Designing a minibinder against an SprT-like domain-containing protein

One histidine stood out on this SprT-like domain-containing protein: set on a helix beside an exposed strand edge, it was touched by a helix and two strands of the starting 71-residue minibinder.

Target sequence: MSSEGNEGGEPQIPDGLMEELSKELQGEDAPFANSMERDLELKWLDDGESRLGYTRFECDHNEIYRRRRLGVPPGPVTIALNRILRDDPALFRHTLAHELLHAAGLLDHDDLHARIVSKVAPAPKLRDSPVLMRLREQVLEGLPEGQWICGKCGHAWERRRVTRPTRCPKCASRFEAK

Starting binder: MDEDVKELVRRLLKNESGVDKIVIKRDSDGVTVTAIRKDKLFRPSYRLDYDDDGNVKRLEIDLYFPSFLDQ

The two are predicted to dock like this:
Amino acid sequence: MSSEGNEGGEPQIPDGLMEELSKELQGEDAPFANSMERDLELKWLDDGESRLGYTRFECDHNEIYRRRRLGVPPGPVTIALNRILRDDPALFRHTLAHELLHAAGLLDHDDLHARIVSKVAPAPKLRDSPVLMRLREQVLEGLPEGQWICGKCGHAWERRRVTRPTRCPKCASRFEAK
Amino acid sequence: MDEDVKELVRRLLKNESGVDKIVIKRDSDGVTVTAIRKDKLFRPSYRLDYDDDGNVKRLEIDLYFPSFLDQ
């Protein structure tokens, strides 16, 4: 009867990822990088969670920014990742790298954070990501307006994509959204 | 809006490009401040957790996808 596993183990950092991130952080303003492996806990988010992931510090925002400024270790850090990422190794790696950089002290999504994530663990393209495809479908199902309407001929058709179409499927004129 | 929330709003507006609006949601345990960006699927946010006395005890840096924020 036990056809399901209760849960897999905790998420694991892929081989090489920490080394690649550490290499890119050399000489950068990431004061927690040297201590983060020691104080880091990884876990899965509960089912039904809407976040892809988070990095949690056990002190308030003012204190964590003070510690960053002074080069003092942040204390315990938890990274939690959405279980849906088990279905998409590339998105898992991307998301985990994103959160590890926060744990290293890149507390904002500035140019440095973005550059390192893109170099070390680029996000997969939508067509190559089963998780991003699934998330996109959820967004499309939740939209209150399910139709496009051509401004030239008035033809209406079902909205199947988040992005708007280039041309009307009936009259072929360039689509102009209202 | 309290000083802690104002600071997080300032950080999101300073550091995120293309912010269309800021969403602030409170629950019994804390507050979440999220930047909605034009044409971006994922939305960065900060979360503050409060203790029983109403003091901030934790900071989370979150990444959301839009399934519930677009309502």

All structures and binding outcomes here were computed, not measured.

That histidine was the target's H61. Binder residues 59 to 63 paired backbone to backbone with the target's strand, while the binder's first helix reached the target's Y65, D108 and H109. Each candidate was made from, and compared with, the best design so far, called the parent.

The first candidate, D4→T, replaced an aspartate that hydrogen-bonded to and rested against the target's H61. It was predicted to bind less avidly than the parent. Threonine kept the touch but not the bond, and binder L48 also left H61, so a loosened hold on the histidine probably explained the loss.

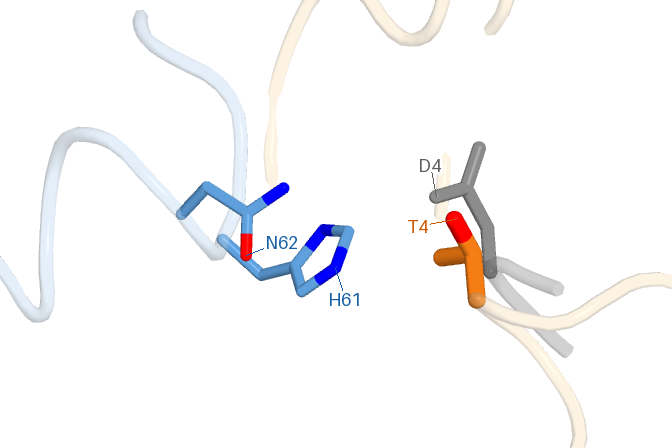
D4→T near target H61 and N62, with the old side chain gray, the new one orange and target residues blue. Only one of the repeated predictions is pictured each time, with dashes for its possible hydrogen bonds; the description keeps to bonds found in a majority of the models.

F68→H changed a loop residue with no steady target contact. Its predicted binding was stronger, and it became the parent. The histidine found no steady partner either, although binder L59 now lay against target F57. The contacts did not clearly explain the gain.

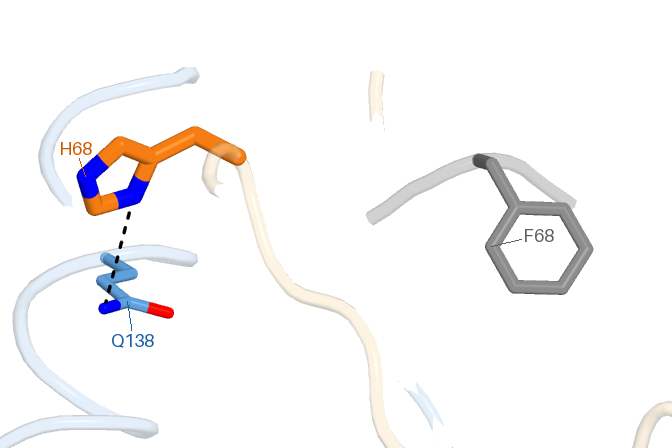
F68→H near target Q138, with the old binder laid onto the new pose.

D4→E came with R11→K. D4 held target H61, while R11 leaned on and hydrogen-bonded to target Y65 and formed a salt bridge with D108. Modelling suggested much poorer binding. The longer glutamate bonded to target N62 instead and approached the like-charged D60; lysine kept Y65 but lost the bridge. Either change could have been responsible.

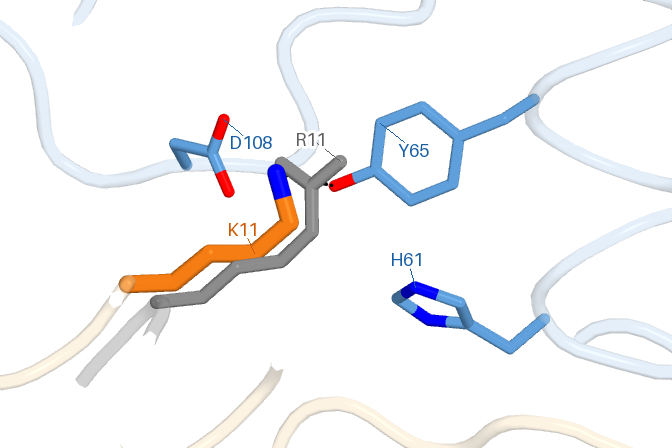
R11→K beside target H61, Y65 and D108.

R11→I was paired with E60→Q, altering the same arginine and a glutamate that bridged to target R51 and R56. The computed verdict was strongly detrimental. Both new residues still packed against the target, but the salt bridges and the bond to Y65 were gone. Lost charge pairing was the likely cause, and a new hydrogen bond from binder N15 to target D108 did not compensate.

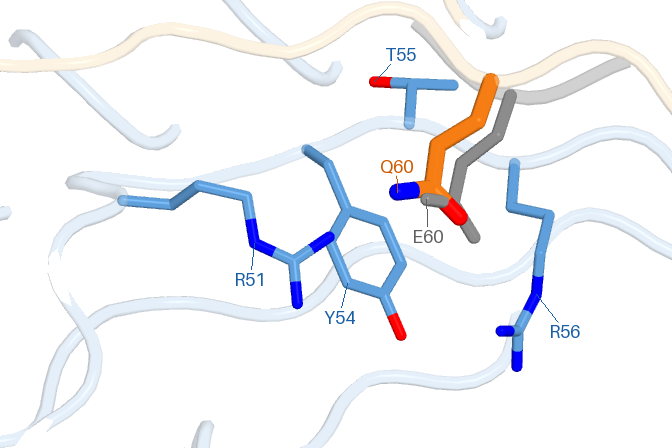
E60→Q among target R51, Y54, T55 and R56.

L48→R and R58→K replaced a leucine touching target H61 and an arginine lying across target R56 and E58. Predicted binding worsened sharply. The binder could not be placed with confidence, so no contacts were available to explain why.

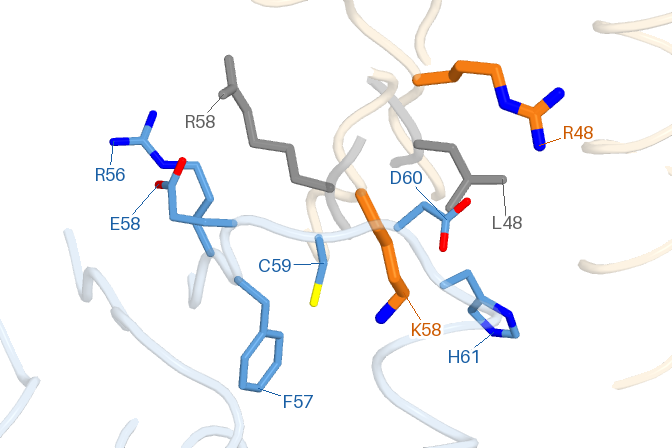
R58→K and L48→R along target residues R56 to H61.

N15→F and D62→P changed residues resting on target D108 and R51, respectively. Predicted binding rose, and both were carried forward. Phenylalanine covered D108 and reached D110, while proline stayed against R51, although binder Y46 lost its bond to the backbone of target L107. A broader contact or a stiffer backbone may have helped, but the two were not separated.

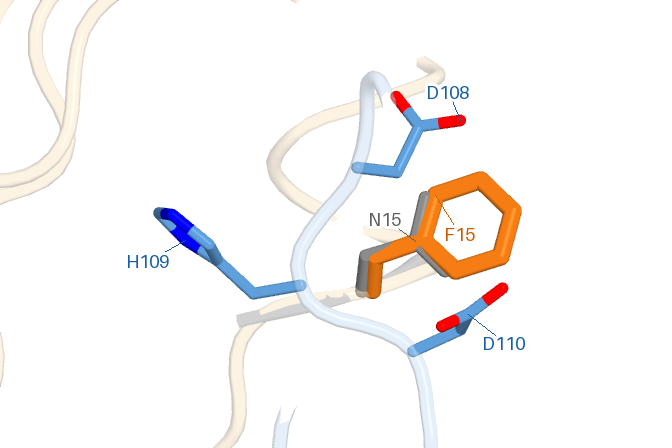
N15→F beside target D108, H109 and D110.

S45→A and L59→F altered a serine with no steady contact and a leucine that paired with the target strand and touched F57 and H61. This candidate was expected to bind more avidly and became the parent. Alanine made no steady contact, while phenylalanine kept the old partners and added target Y65, plausibly filling the site better, though it was never tried alone. The pose shifted: binder E16 left target H109, and binder M1, D20 and K21 met a second patch at target I149, G151 and W148.

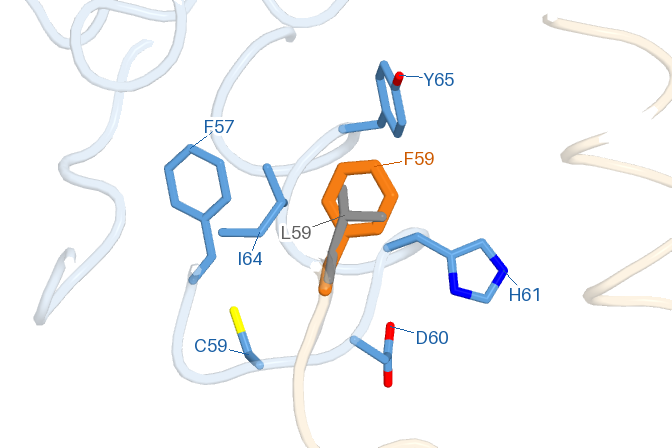
L59→F near target F57, H61 and Y65, with the old binder laid onto the new pose.

E7→K reversed a charge that only grazed target H61 and N62. Predicted binding was on par with the parent's, so the parent stayed. Lysine gained a hydrogen bond to N62, apparently worth little at this margin of the interface.

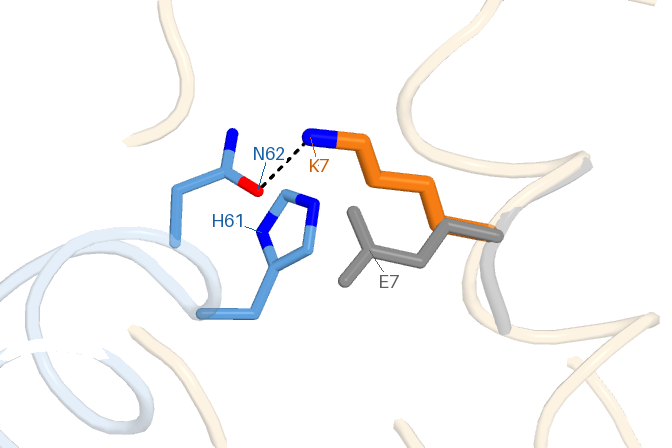
E7→K beside target H61 and N62.

R58→E and P66→L replaced the arginine over target R56 and E58 and a proline nestled against target L52, H94 and L132. Modelling suggested far poorer binding. The pose moved, both new side chains hardly reached the target, and contacts at the second patch were lost. Repulsion from the target's own E58 may have contributed.

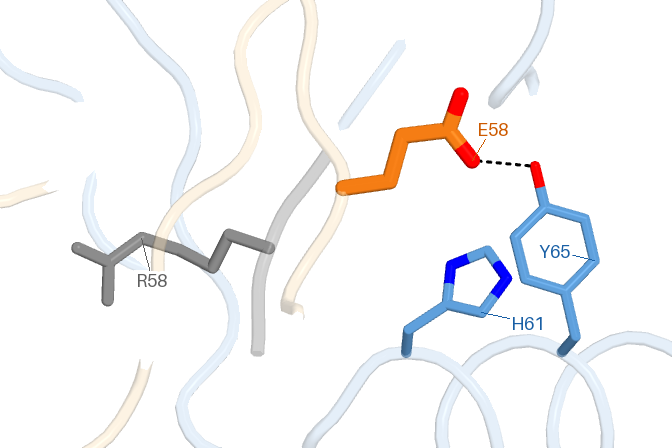
R58→E with target H61 and Y65, the old binder laid onto the new pose.

R43→E and P66→S changed that proline again, along with an arginine bonded to the backbone of target V139 and G142. The computed verdict was inconsequential, and neither was kept. Both positions largely disengaged, but in a shifted pose binder E16 regained target H109 and binder L41 met L126, perhaps offsetting the losses.

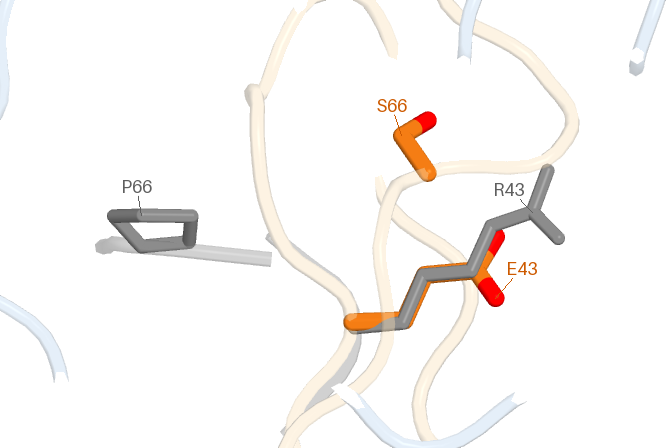
P66→S and R43→E, the old binder laid onto the new pose, with no target residue close enough to draw.

D20→Y replaced a residue that paired with the backbone of target G151 and touched F175. Predicted binding held, leaving the parent in place. Tyrosine made no steady contact, and the binder shifted away from the second patch toward target H109 and L52. The two arrangements seemed comparably good.

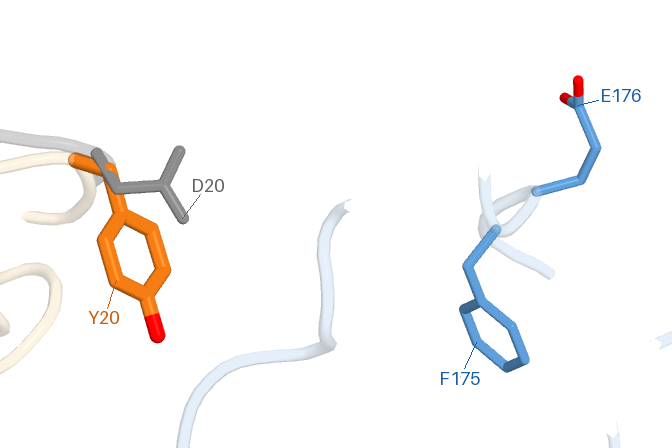
D20→Y near target F175 and E176.

I24→V shortened a residue that paired with target Q147 and packed against Q147 and I149. Predicted binding stayed level, and the mutation was not adopted. Valine kept the backbone pairing without the packing, which evidently mattered little.

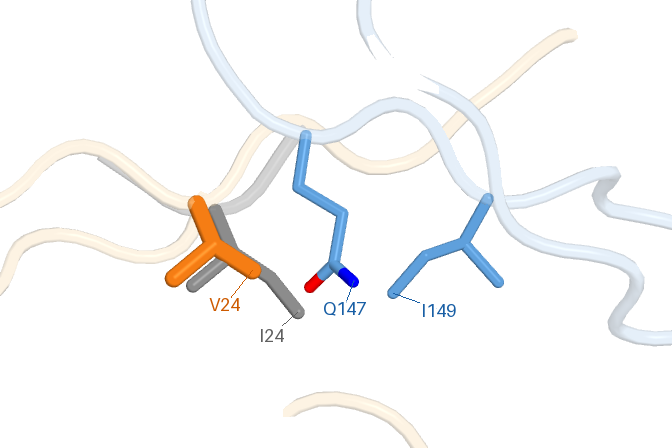
I24→V beside target Q147 and I149.

R11→Y changed only the arginine that held target Y65 and D108. It was predicted to bind less avidly. Tyrosine still lay against Y65 but made neither the hydrogen bond nor the salt bridge, and the pose slid off the second patch. Every replacement of R11 lost the bridge and fared worse, suggesting that arginine's charge and reach both mattered.

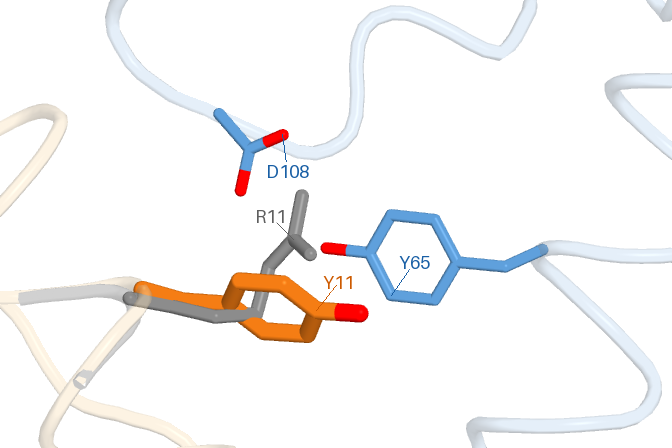
R11→Y beside target Y65 and D108.

K57→T and Y64→T replaced a lysine paired with the backbone of target C59 and a tyrosine resting on target R51. Predicted binding was weaker. Both threonines retained those contacts, though the pose shifted away from the second patch. Since D20→Y had tolerated a similar shift, the cause remained unclear.

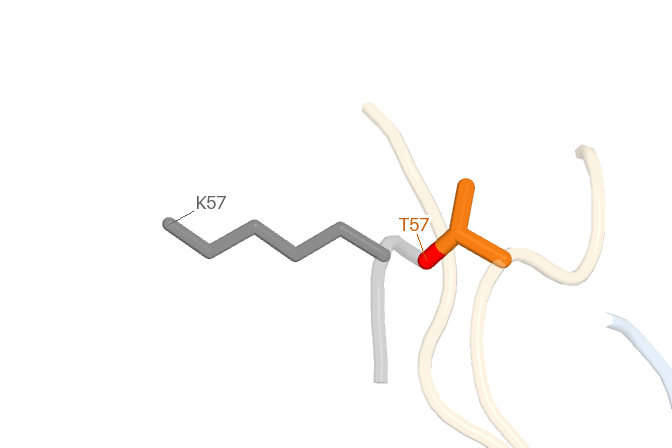
K57→T, with no target residue close enough to draw.

V56→G removed a loop side chain that leaned on target D60. Modelling suggested unchanged binding, and the parent was retained. Glycine scarcely reached D60; the shifted binder gave up second-patch contacts but brought its L8 onto target H61 and its E16 onto H109. The valine appeared dispensable.

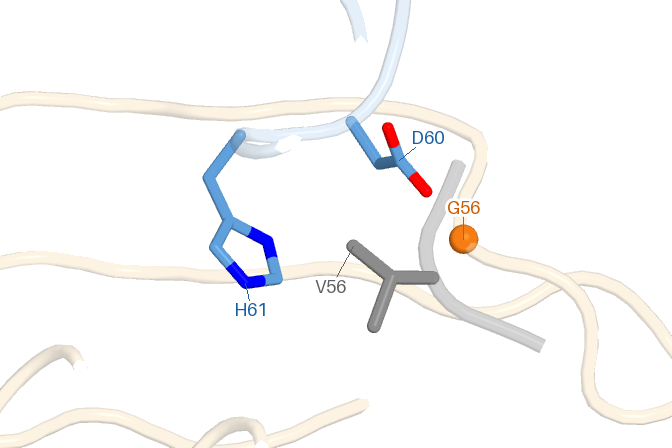
V56→G near target D60 and H61.

V19→H and R58→T changed a valine brushing target G151 and the arginine across target R56 and E58. The computed verdict was detrimental. Histidine found no steady partner, threonine still touched R56 and E58, and the pose drifted from the second patch. Losing a long, positive side chain near the target's E58 may have mattered, although V19→H could have shared the blame.

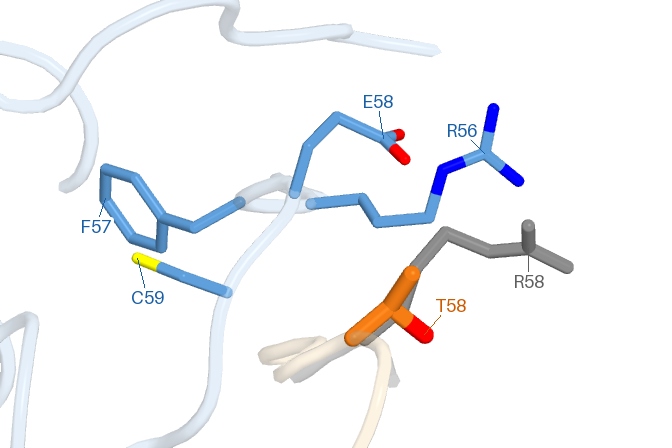
R58→T beside target R56, F57, E58 and C59.

E16→L and R58→D replaced a glutamate that only skimmed target H109 and, again, the arginine on the strand. Predicted binding worsened greatly. The binder took a different pose, with neither new residue in steady contact. As with R58→E, an acid may have been unwelcome opposite the target's E58.

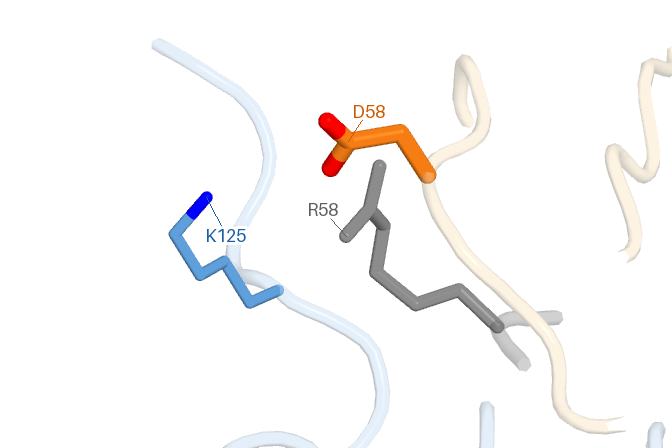
R58→D near target K125, with the old binder laid onto the new pose.

K21→R and K38→R exchanged lysines that rested on target W148 and grazed E176, respectively. Predicted binding stayed level, and neither was kept. R21 spread over target L143, W148 and F175, and both arginines bonded to backbone near the target's C-terminus, while binder R43 lost its bond to target G142. Extra contacts at this edge apparently added little.

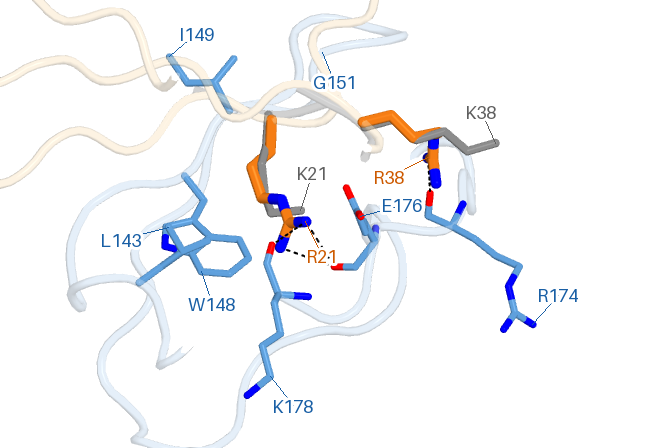
K21→R and K38→R near target L143, W148, R174, E176 and K178.

The best design therefore carried N15→F, S45→A, L59→F, D62→P and F68→H. It was predicted to bind far better than the start, with a confidently modelled interface.

Final binder: MDEDVKELVRRLLKFESGVDKIVIKRDSDGVTVTAIRKDKLFRPAYRLDYDDDGNVKRFEIPLYFPSHLDQ

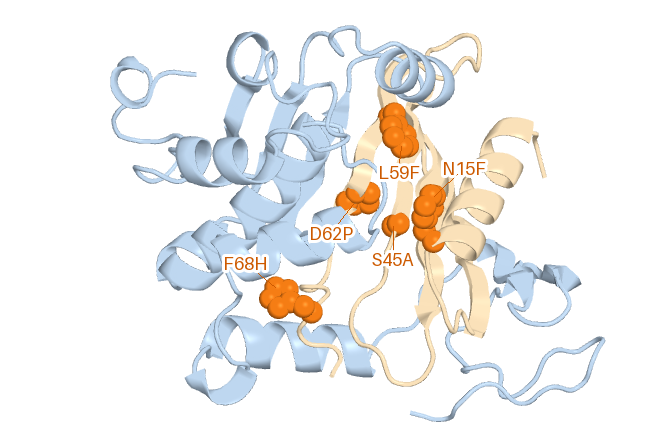
The final complex, with the target pale blue, the binder pale orange and side chains that differ from the start as orange spheres.

The predictions favored a binder whose residues 57 to 63 paired with the target's strand from L52 to C59, flanked by aspartate at binder position 4 for target H61 and arginine at 11 for target Y65 and D108. With less certainty, because they were only changed in pairs, they favored phenylalanine at 59 against target F57, H61 and Y65, phenylalanine at 15 over D108, proline at 62 and glutamate at 60 beside R51, and arginine at 58 near the target's E58. Histidine was preferred to phenylalanine at 68, and in the final model it lay against target H94 and bonded to the backbone of A123.

The predictions disfavored replacing binder D4 or R11, and every candidate that altered R58 fell behind, even with lysine; acids there accompanied large losses. Binder positions 7, 20, 21, 24, 38 and 56 tolerated the changes tried, and neither adding nor removing contacts around target W148 and I149 was enough in itself to move predicted binding.